Q: The target is a BLUF domain-containing protein from Paracoccaceae: MLKRLHYESRIAGRFGPLALLTLQKKCVRRNIEAGITSYLYIGKQRIFQILEGETGDVDATMERIVRHRMHKEIKIRAVMRCSKRKFSNWPFGVTTRHDPDFKRVMNAGMQPDFFKLDVLQAERFLGIIASRKRRAVRPEEFETTAKRFSAPSPILNPANNAGIQNSGTIHIPGLQQEKTARA

The starting design is a 72-residue minibinder: MKTYYINIGGIEYPFKEGGEDFENFLFELKQAIIKEGLSFEEIMELFEITMSPEARKALKEMVEKEVKKELQ

Co-folded model of the target and the binder:
Amino acid sequence: MLKRLHYESRIAGRFGPLALLTLQKKCVRRNIEAGITSYLYIGKQRIFQILEGETGDVDATMERIVRHRMHKEIKIRAVMRCSKRKFSNWPFGVTTRHDPDFKRVMNAGMQPDFFKLDVLQAERFLGIIASRKRRAVRPEEFETTAKRFSAPSPILNPANNAGIQNSGTIHIPGLQQEKTARA
Amino acid sequence: MKTYYINIGGIEYPFKEGGEDFENFLFELKQAIIKEGLSFEEIMELFEITMSPEARKALKEMVEKEVKKELQ
């Protein structure tokens, strides 16, 4: 059974264009292996992400995200059953305020702030942005770049170098509570 | 006030000189040089960073100046 999960969070630490590209390359490979497709908007200090996949795969992926130091104040916005993926060509699609397609879609919708959209509007806007792109970057393309950055780097992995353990046990009832919601 | 159009990994950034986004990018470049031992040219290749020759020269000079300040 396919699930679509929508969450937002605050980004821990400093996050710029080099960190973003590094994250994207790692997550593309990881999500292909995990059976996850996804699309993400990254603002200055907040993200909104949609995860799609089989229920067990989405739940396992969300558990990794909750434990990852990159994310603070994780909030589940919606969980839906779905019959097909909306982002099937995207193991890890990303858009930012600098993306011309993002600007075009936001301007056409007369929306100055992505985070003021409701969940269904946000999903629709990301769907339109994704449809304007040709394809996800293939793992081989990331493999060449990833080899050059295989050594640990504070800049390239900002969350991994925070040094602060997330010692709080976070139980996310939304992963189970939203299983009965229809898409 | 200058705007530098810099393409990073296929995304074009309209960086305004002195703007928060540009300063964050400069910080990332400086850290890659100091902490990772990468040259400016290696960073441009590895992250697929392209721009006009004028912007590239200006950016390199700014980054080298920031690196020199930190190493003093």
């Amino acid at each position: 059974m396919l699930k679509r999960l929508h969450y937002e969070s605050r980004i821990a630490g400093r996050f710029g264009p080099l960190a973003l590209l590094t994250l994207q390359k790692k997550c593309v490979r990881r999500n292909i292996e995990a059976g996850i497709t996804s699309y993400l908007y990254i603002g200055k200090q907040r993200i909104f992400q949609i995860l799609e996949g089989e229920t067990g795969d989405v739940d396992a992926t969300m558990e990794r995200i909750v434990r990852h130091r990159m994310h603070k104040e994780i909030k589940i916005r919606a969980v839906m059953r779905c019959s097909k993926r909306k982002f099937s060509n995207w193991p890890f699609g990303v858009t930012t305020r600098h993306d011309p397609d993002f600007k075009r879609v936001m301007n056409a919708g007369m929306q100055p702030d992505f985070f003021k959209l409701d969940v269904l509007q946000a999903e629709r806007f990301l769907g339109i942005i994704a449809s304007r792109k040709r394809r996800a970057v293939r793992p081989e393309e990331f493999e060449t770049t990833a080899k050059r950055f295989s050594a640990p780097s504070p800049i390239l992995n900002p969350a991994n170098n925070a040094g602060i353990q997330n010692s709080g046990t976070i139980h996310i009832p939304g992963l189970q509570q939203e299983k009965t919601a229809r898409a | 006030m200058k705007t530098y159009y810099i393409n990073i990994g296929g995304i074009e950034y309209p960086f305004k000189e002195g703007g928060e986004d540009f300063e964050n990018f400069l910080f990332e470049l400086k850290q890659a040089i100091i902490k990772e031992g990468l040259s400016f040219e290696e960073i441009m290749e590895l992250f697929e960073i392209t721009m006009s020759p004028e912007a590239r020269k200006a950016l390199k000079e700014m980054v080298e100046k920031e690196v020199k300040k930190e190493l003093q």

How does it sit?

A: All structures and outcomes here are predictions, with no measured affinities behind them. Binder I8, Y13, F25 and F47 gather around target P17, L18 and L21, while binder E28 hydrogen-bonds to the backbone there. Binder E20 and D21 form salt bridges with target K44 and R97.

Q: The first variant changes the binder by I11M, F25P and E36D. Helical F25 rests on target P17 and L18; I11 and E36 lack steady contacts. What happens?

A: It ranks higher and becomes the parent. The pose shifts: M11 lies along target V94, T95, T96, H98 and D99, and binder E12 forms a backbone hydrogen bond with target H98. P25 only grazes target P17, D36 stays free, and both salt bridges go. Flexible methionine may help seat the binder's strand, though no change is isolated.

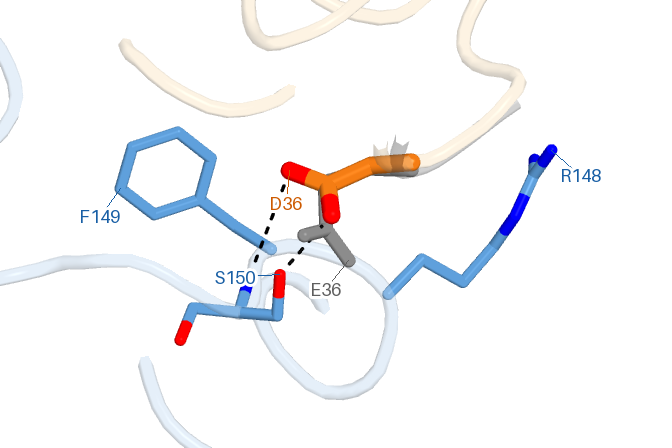
E36D near target R148, F149 and S150, with the old side chain gray, the new orange and the target blue. Throughout, dashed lines are the polar contacts of just the one model drawn; only those that persist from model to model count as bonds in the text.

Q: What about P25L, F27Y and R56K? P25 grazes target P17; the others have no steady partner.

A: This comes out far behind in the prediction. L25 reaches target P17 and L18, Y27 meets target R14, and K56 stays free. But the binder shifts, losing E12's backbone bond and some M11 packing, which may matter more.

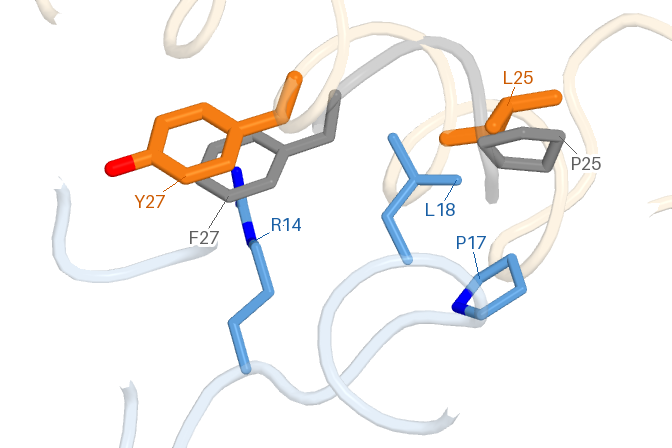
P25L and F27Y with target R14, P17 and L18.

Q: And E12D, E28D and L38I? E12 touches target H98 and P100, E28 caps the target helix at L18 and A19, and L38 meets target F149.

A: The calculation strongly disfavors them. Both aspartates keep their hydrogen bonds, but target P100, P17 and F149 lose contact with these positions. Shorter acids may sacrifice useful packing.

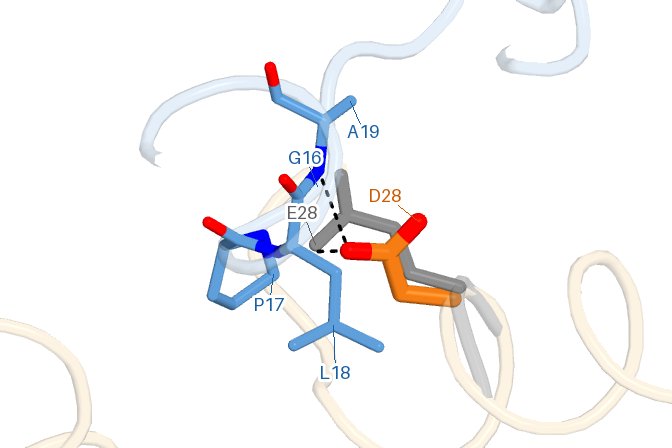
E28D with target G16, P17, L18 and A19.

Q: Take P14S with E28Y. Strand residue P14 brushes target H98, and E28 provides that cap.

A: The variant is far less likely to bind, by the model, and has no reliable pose. Tyrosine probably cannot replace a carboxylate that accepts hydrogen bonds from a helix's exposed backbone NH groups.

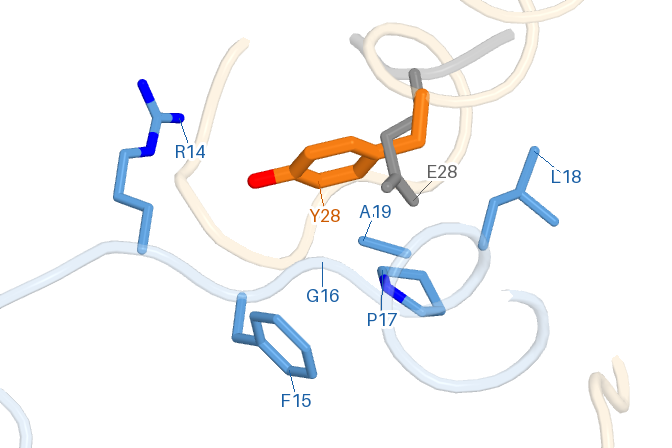
E28Y with target residues R14 through A19.

Q: How do E12T, E28V and E42D fare? E12 and E28 sit as before, and E42 pairs with target R148.

A: They are expected to hurt badly, leaving the placement uncertain. Valine's side chain cannot hydrogen-bond, so a lost cap is again plausible, though the other changes could contribute.

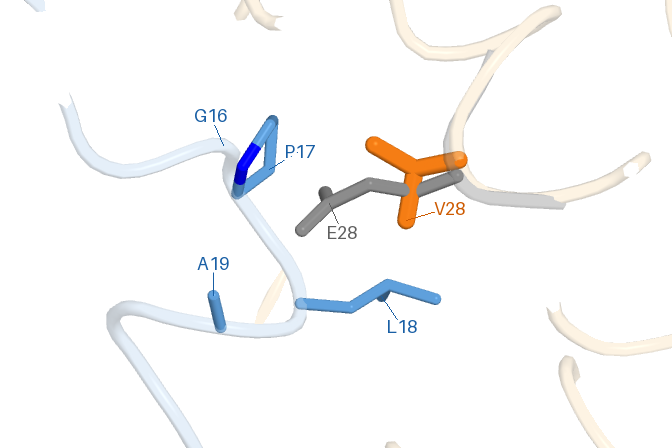
E28V, overlaid on the parent's pose, with target G16 through A19.

Q: What if E28S and E42W replace the cap and the salt bridge to target R148?

A: The variant ranks lower. In a shifted pose, W42 lies against target F149, S153 and L156, while S28 touches L18 without the backbone bonds. Serine seems too short to cap the helix.

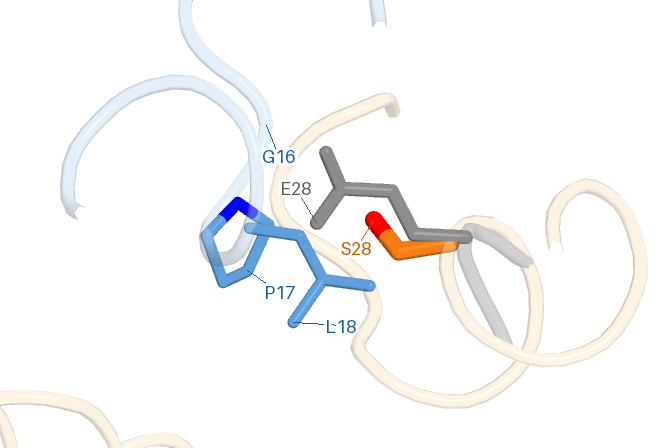
E28S with target G16, P17 and L18.

Q: D36E and S39T alter helix and loop residues without steady contacts. Do they matter?

A: They come out behind in the prediction. The pose shifts, E36 skims target I155 and H171, and T39 stays free. These contacts do not explain the drop.

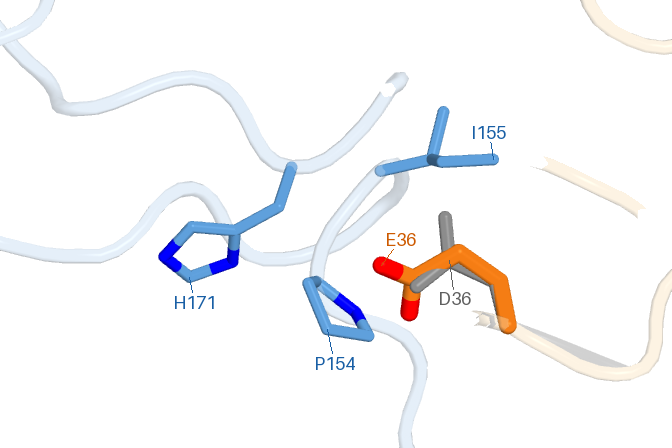
D36E with target P154, I155 and H171.

Q: Consider F15L and F47Y. Loop residue F15 has no steady partner; F47, in the second helix, touches target L18, L21, F142 and F149.

A: The calculation favors the pair, making this the parent. L15 stays free, and Y47 keeps only target L18 and L21. Its hydroxyl may suit a partly exposed edge, but the contacts leave the gain unexplained.

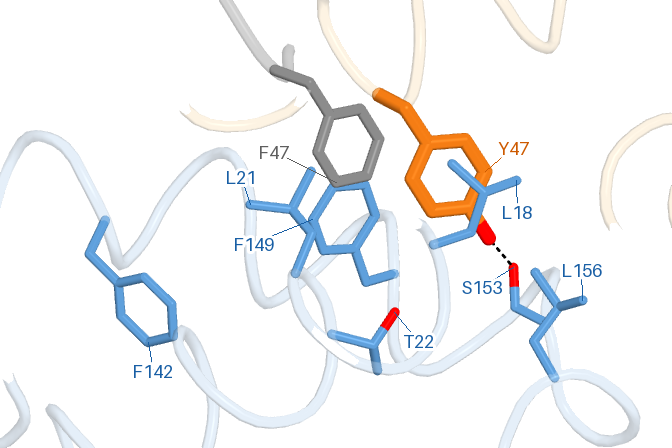
F47Y with target L18, L21, F142 and F149.

Q: What about F27W and D36Q, both in the first helix? F27 lies against target R14, and D36 is free.

A: They are expected to hurt. W27 still meets target R14 and Q36 reaches target I155, but binder E12 loses target P100. The larger ring apparently finds nothing extra.

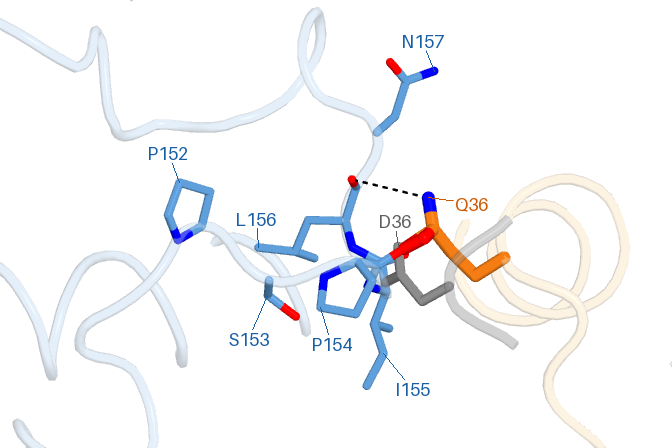
D36Q with target residues P152 through N157.

Q: And E20Y, E23D and L46F? Loop residues E20 and E23 pair with target R14 and R97, respectively. E23 also touches target H98, and L46 has no steady contact.

A: This variant is more likely to bind, by the model, and becomes the parent. Y20 packs against target R14 and F15, hydrogen-bonding to the latter's backbone. D23 keeps the salt bridge and adds a hydrogen bond to target H98, while F46 meets target F149. The shorter acid may fit its polar neighbors better, but any of these could help.

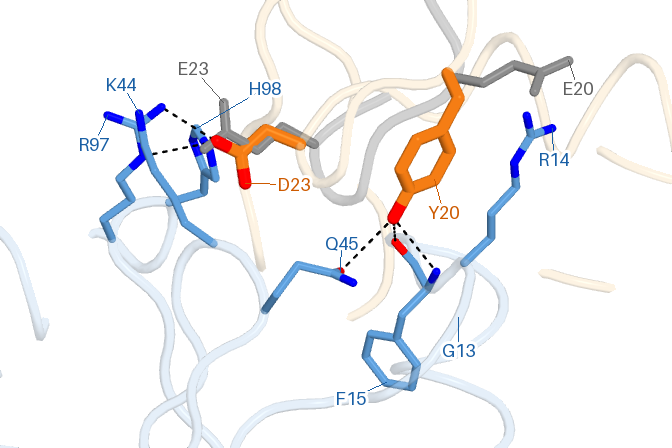
E23D and E20Y with target R14, F15, R97 and H98.

Q: How about F27I, K35M and Y47F? F27 touches target R14, K35 is free, and Y47 rests on target L18 and L21.

A: The variant ranks far lower. M35 reaches target P154 and F47 adds target F149, but the pose shifts and both I27 and Y20 lose their target contacts. Arginine may need a flat ring to lie against.

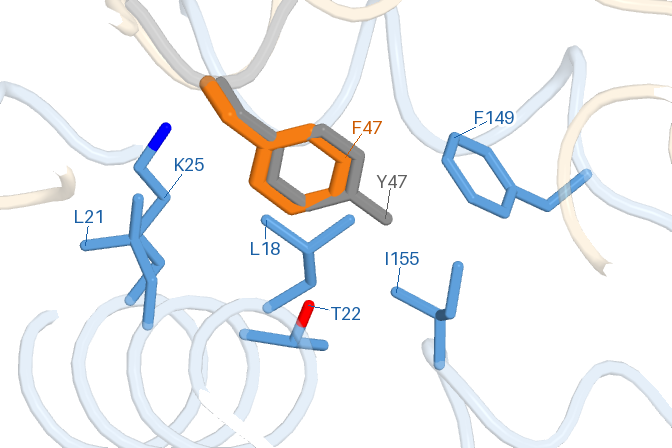
Y47F with target L18, L21 and F149.

Q: Take the helical changes L29M and A55D. L29 touches target L18; A55 has no steady partner.

A: They are strongly disfavored by the calculation. M29 keeps target L18 and D55 stays free, yet the binder docks differently. Aspartate, a poor helix former, might disturb the third helix; the contacts give no explanation.

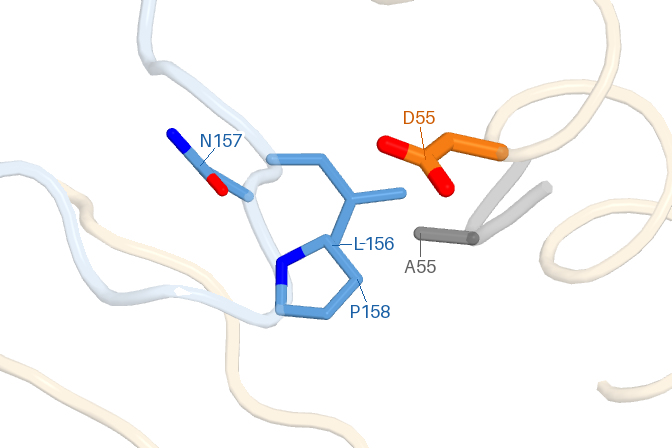
A55D with target L156, N157 and P158.

Q: What of Y20E, F27Y and L29M? Y20 touches target R14 and F15, F27 meets R14, and L29 meets target L18.

A: They come out ahead in the prediction, giving a new parent. With a shift in pose, E20 pairs with target K44 and binder D21 with target R14, while binder F22 gains target T96 and H98. Y27 keeps R14, M29 barely reaches L18, and F46 leaves target F149. Better charge pairing may be responsible. F27Y and L29M each appeared in a losing variant, so their company evidently matters.

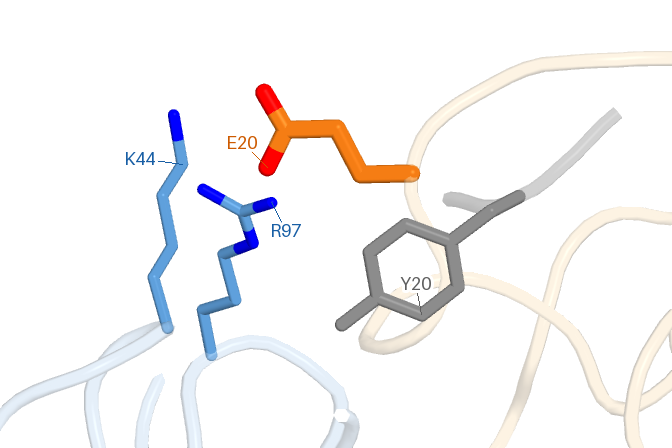
Y20E with target K44 and R97.

Q: And Y13Q, F46T and E48W? Strand residue Y13 rests on target P17 and H98; the others graze target K25.

A: These are expected to hurt greatly, and no dependable pose emerges. Losing the ring that spans P17 and H98 is a likely cause, though not isolated.

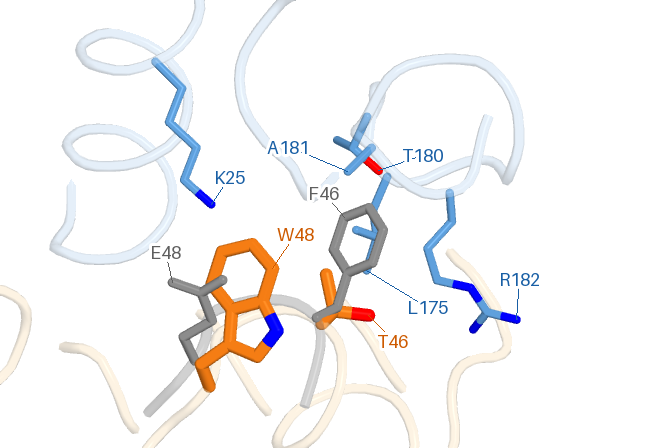
E48W and F46T, overlaid on the parent's pose, with target K25, L175 and R182.

Q: What about F22L, F46M and E48Q? Loop residue F22 nestles among target F15, I42, K44, T96, R97 and H98; the others skim target K25.

A: The variant is much less likely to bind, by the model. It docks differently, with L22 on target R14, M46 free and Q48 making only glancing contacts. Leucine probably cannot fill the ring's pocket.

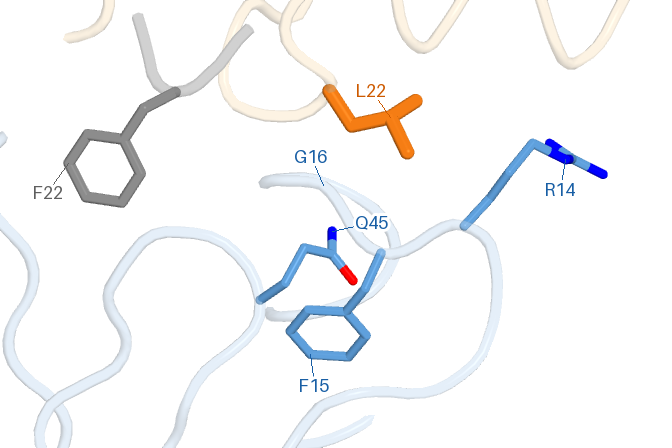
F22L with target R14, F15, G16 and Q45.

Q: Which design is best overall?

A: The parent formed by Y20E, F27Y and L29M. It ranks far above the start, with a confidently predicted interface: MKTYYINIGGMEYPLKEGGEDFDNPLYEMKQAIIKDGLSFEEIMEFYEITMSPEARKALKEMVEKEVKKELQ

It carries I11M, F15L, E23D, F25P, F27Y, L29M, E36D, L46F and F47Y, with E20 restored.

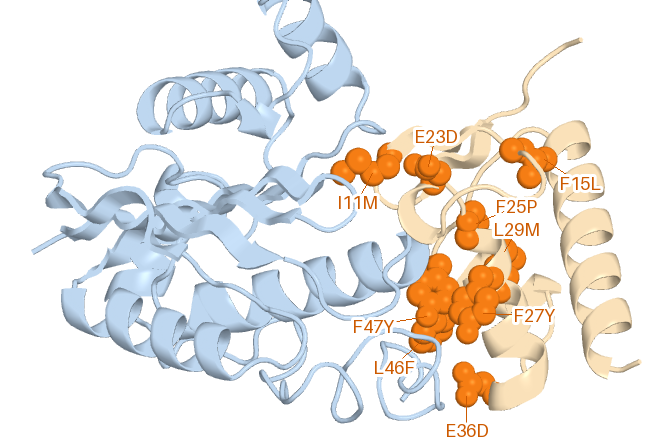
The final complex, with the target pale blue, the binder pale orange and side chains differing from the start as orange spheres.

Q: What does this target want from a binder?

A: The predictions favor glutamate at binder position 28, capping the helix at target L18 and A19, with binder I8, P25 and Y47 covering the nonpolar patch there. They favor a strand running past target H98, with methionine at 11, a backbone bond from E12 and a ring at 13. Binder position 22 suits phenylalanine, and 27 suits phenylalanine or tyrosine against target R14. Acids at binder 20, 21 and 23 complement target K44, R14 and R97.

Since changes came in groups, these assignments are inferences. The predictions argue against shortening or replacing E28, removing the rings at 13, 22 or 27, and trading the central contacts for extra packing around target F149 to L156.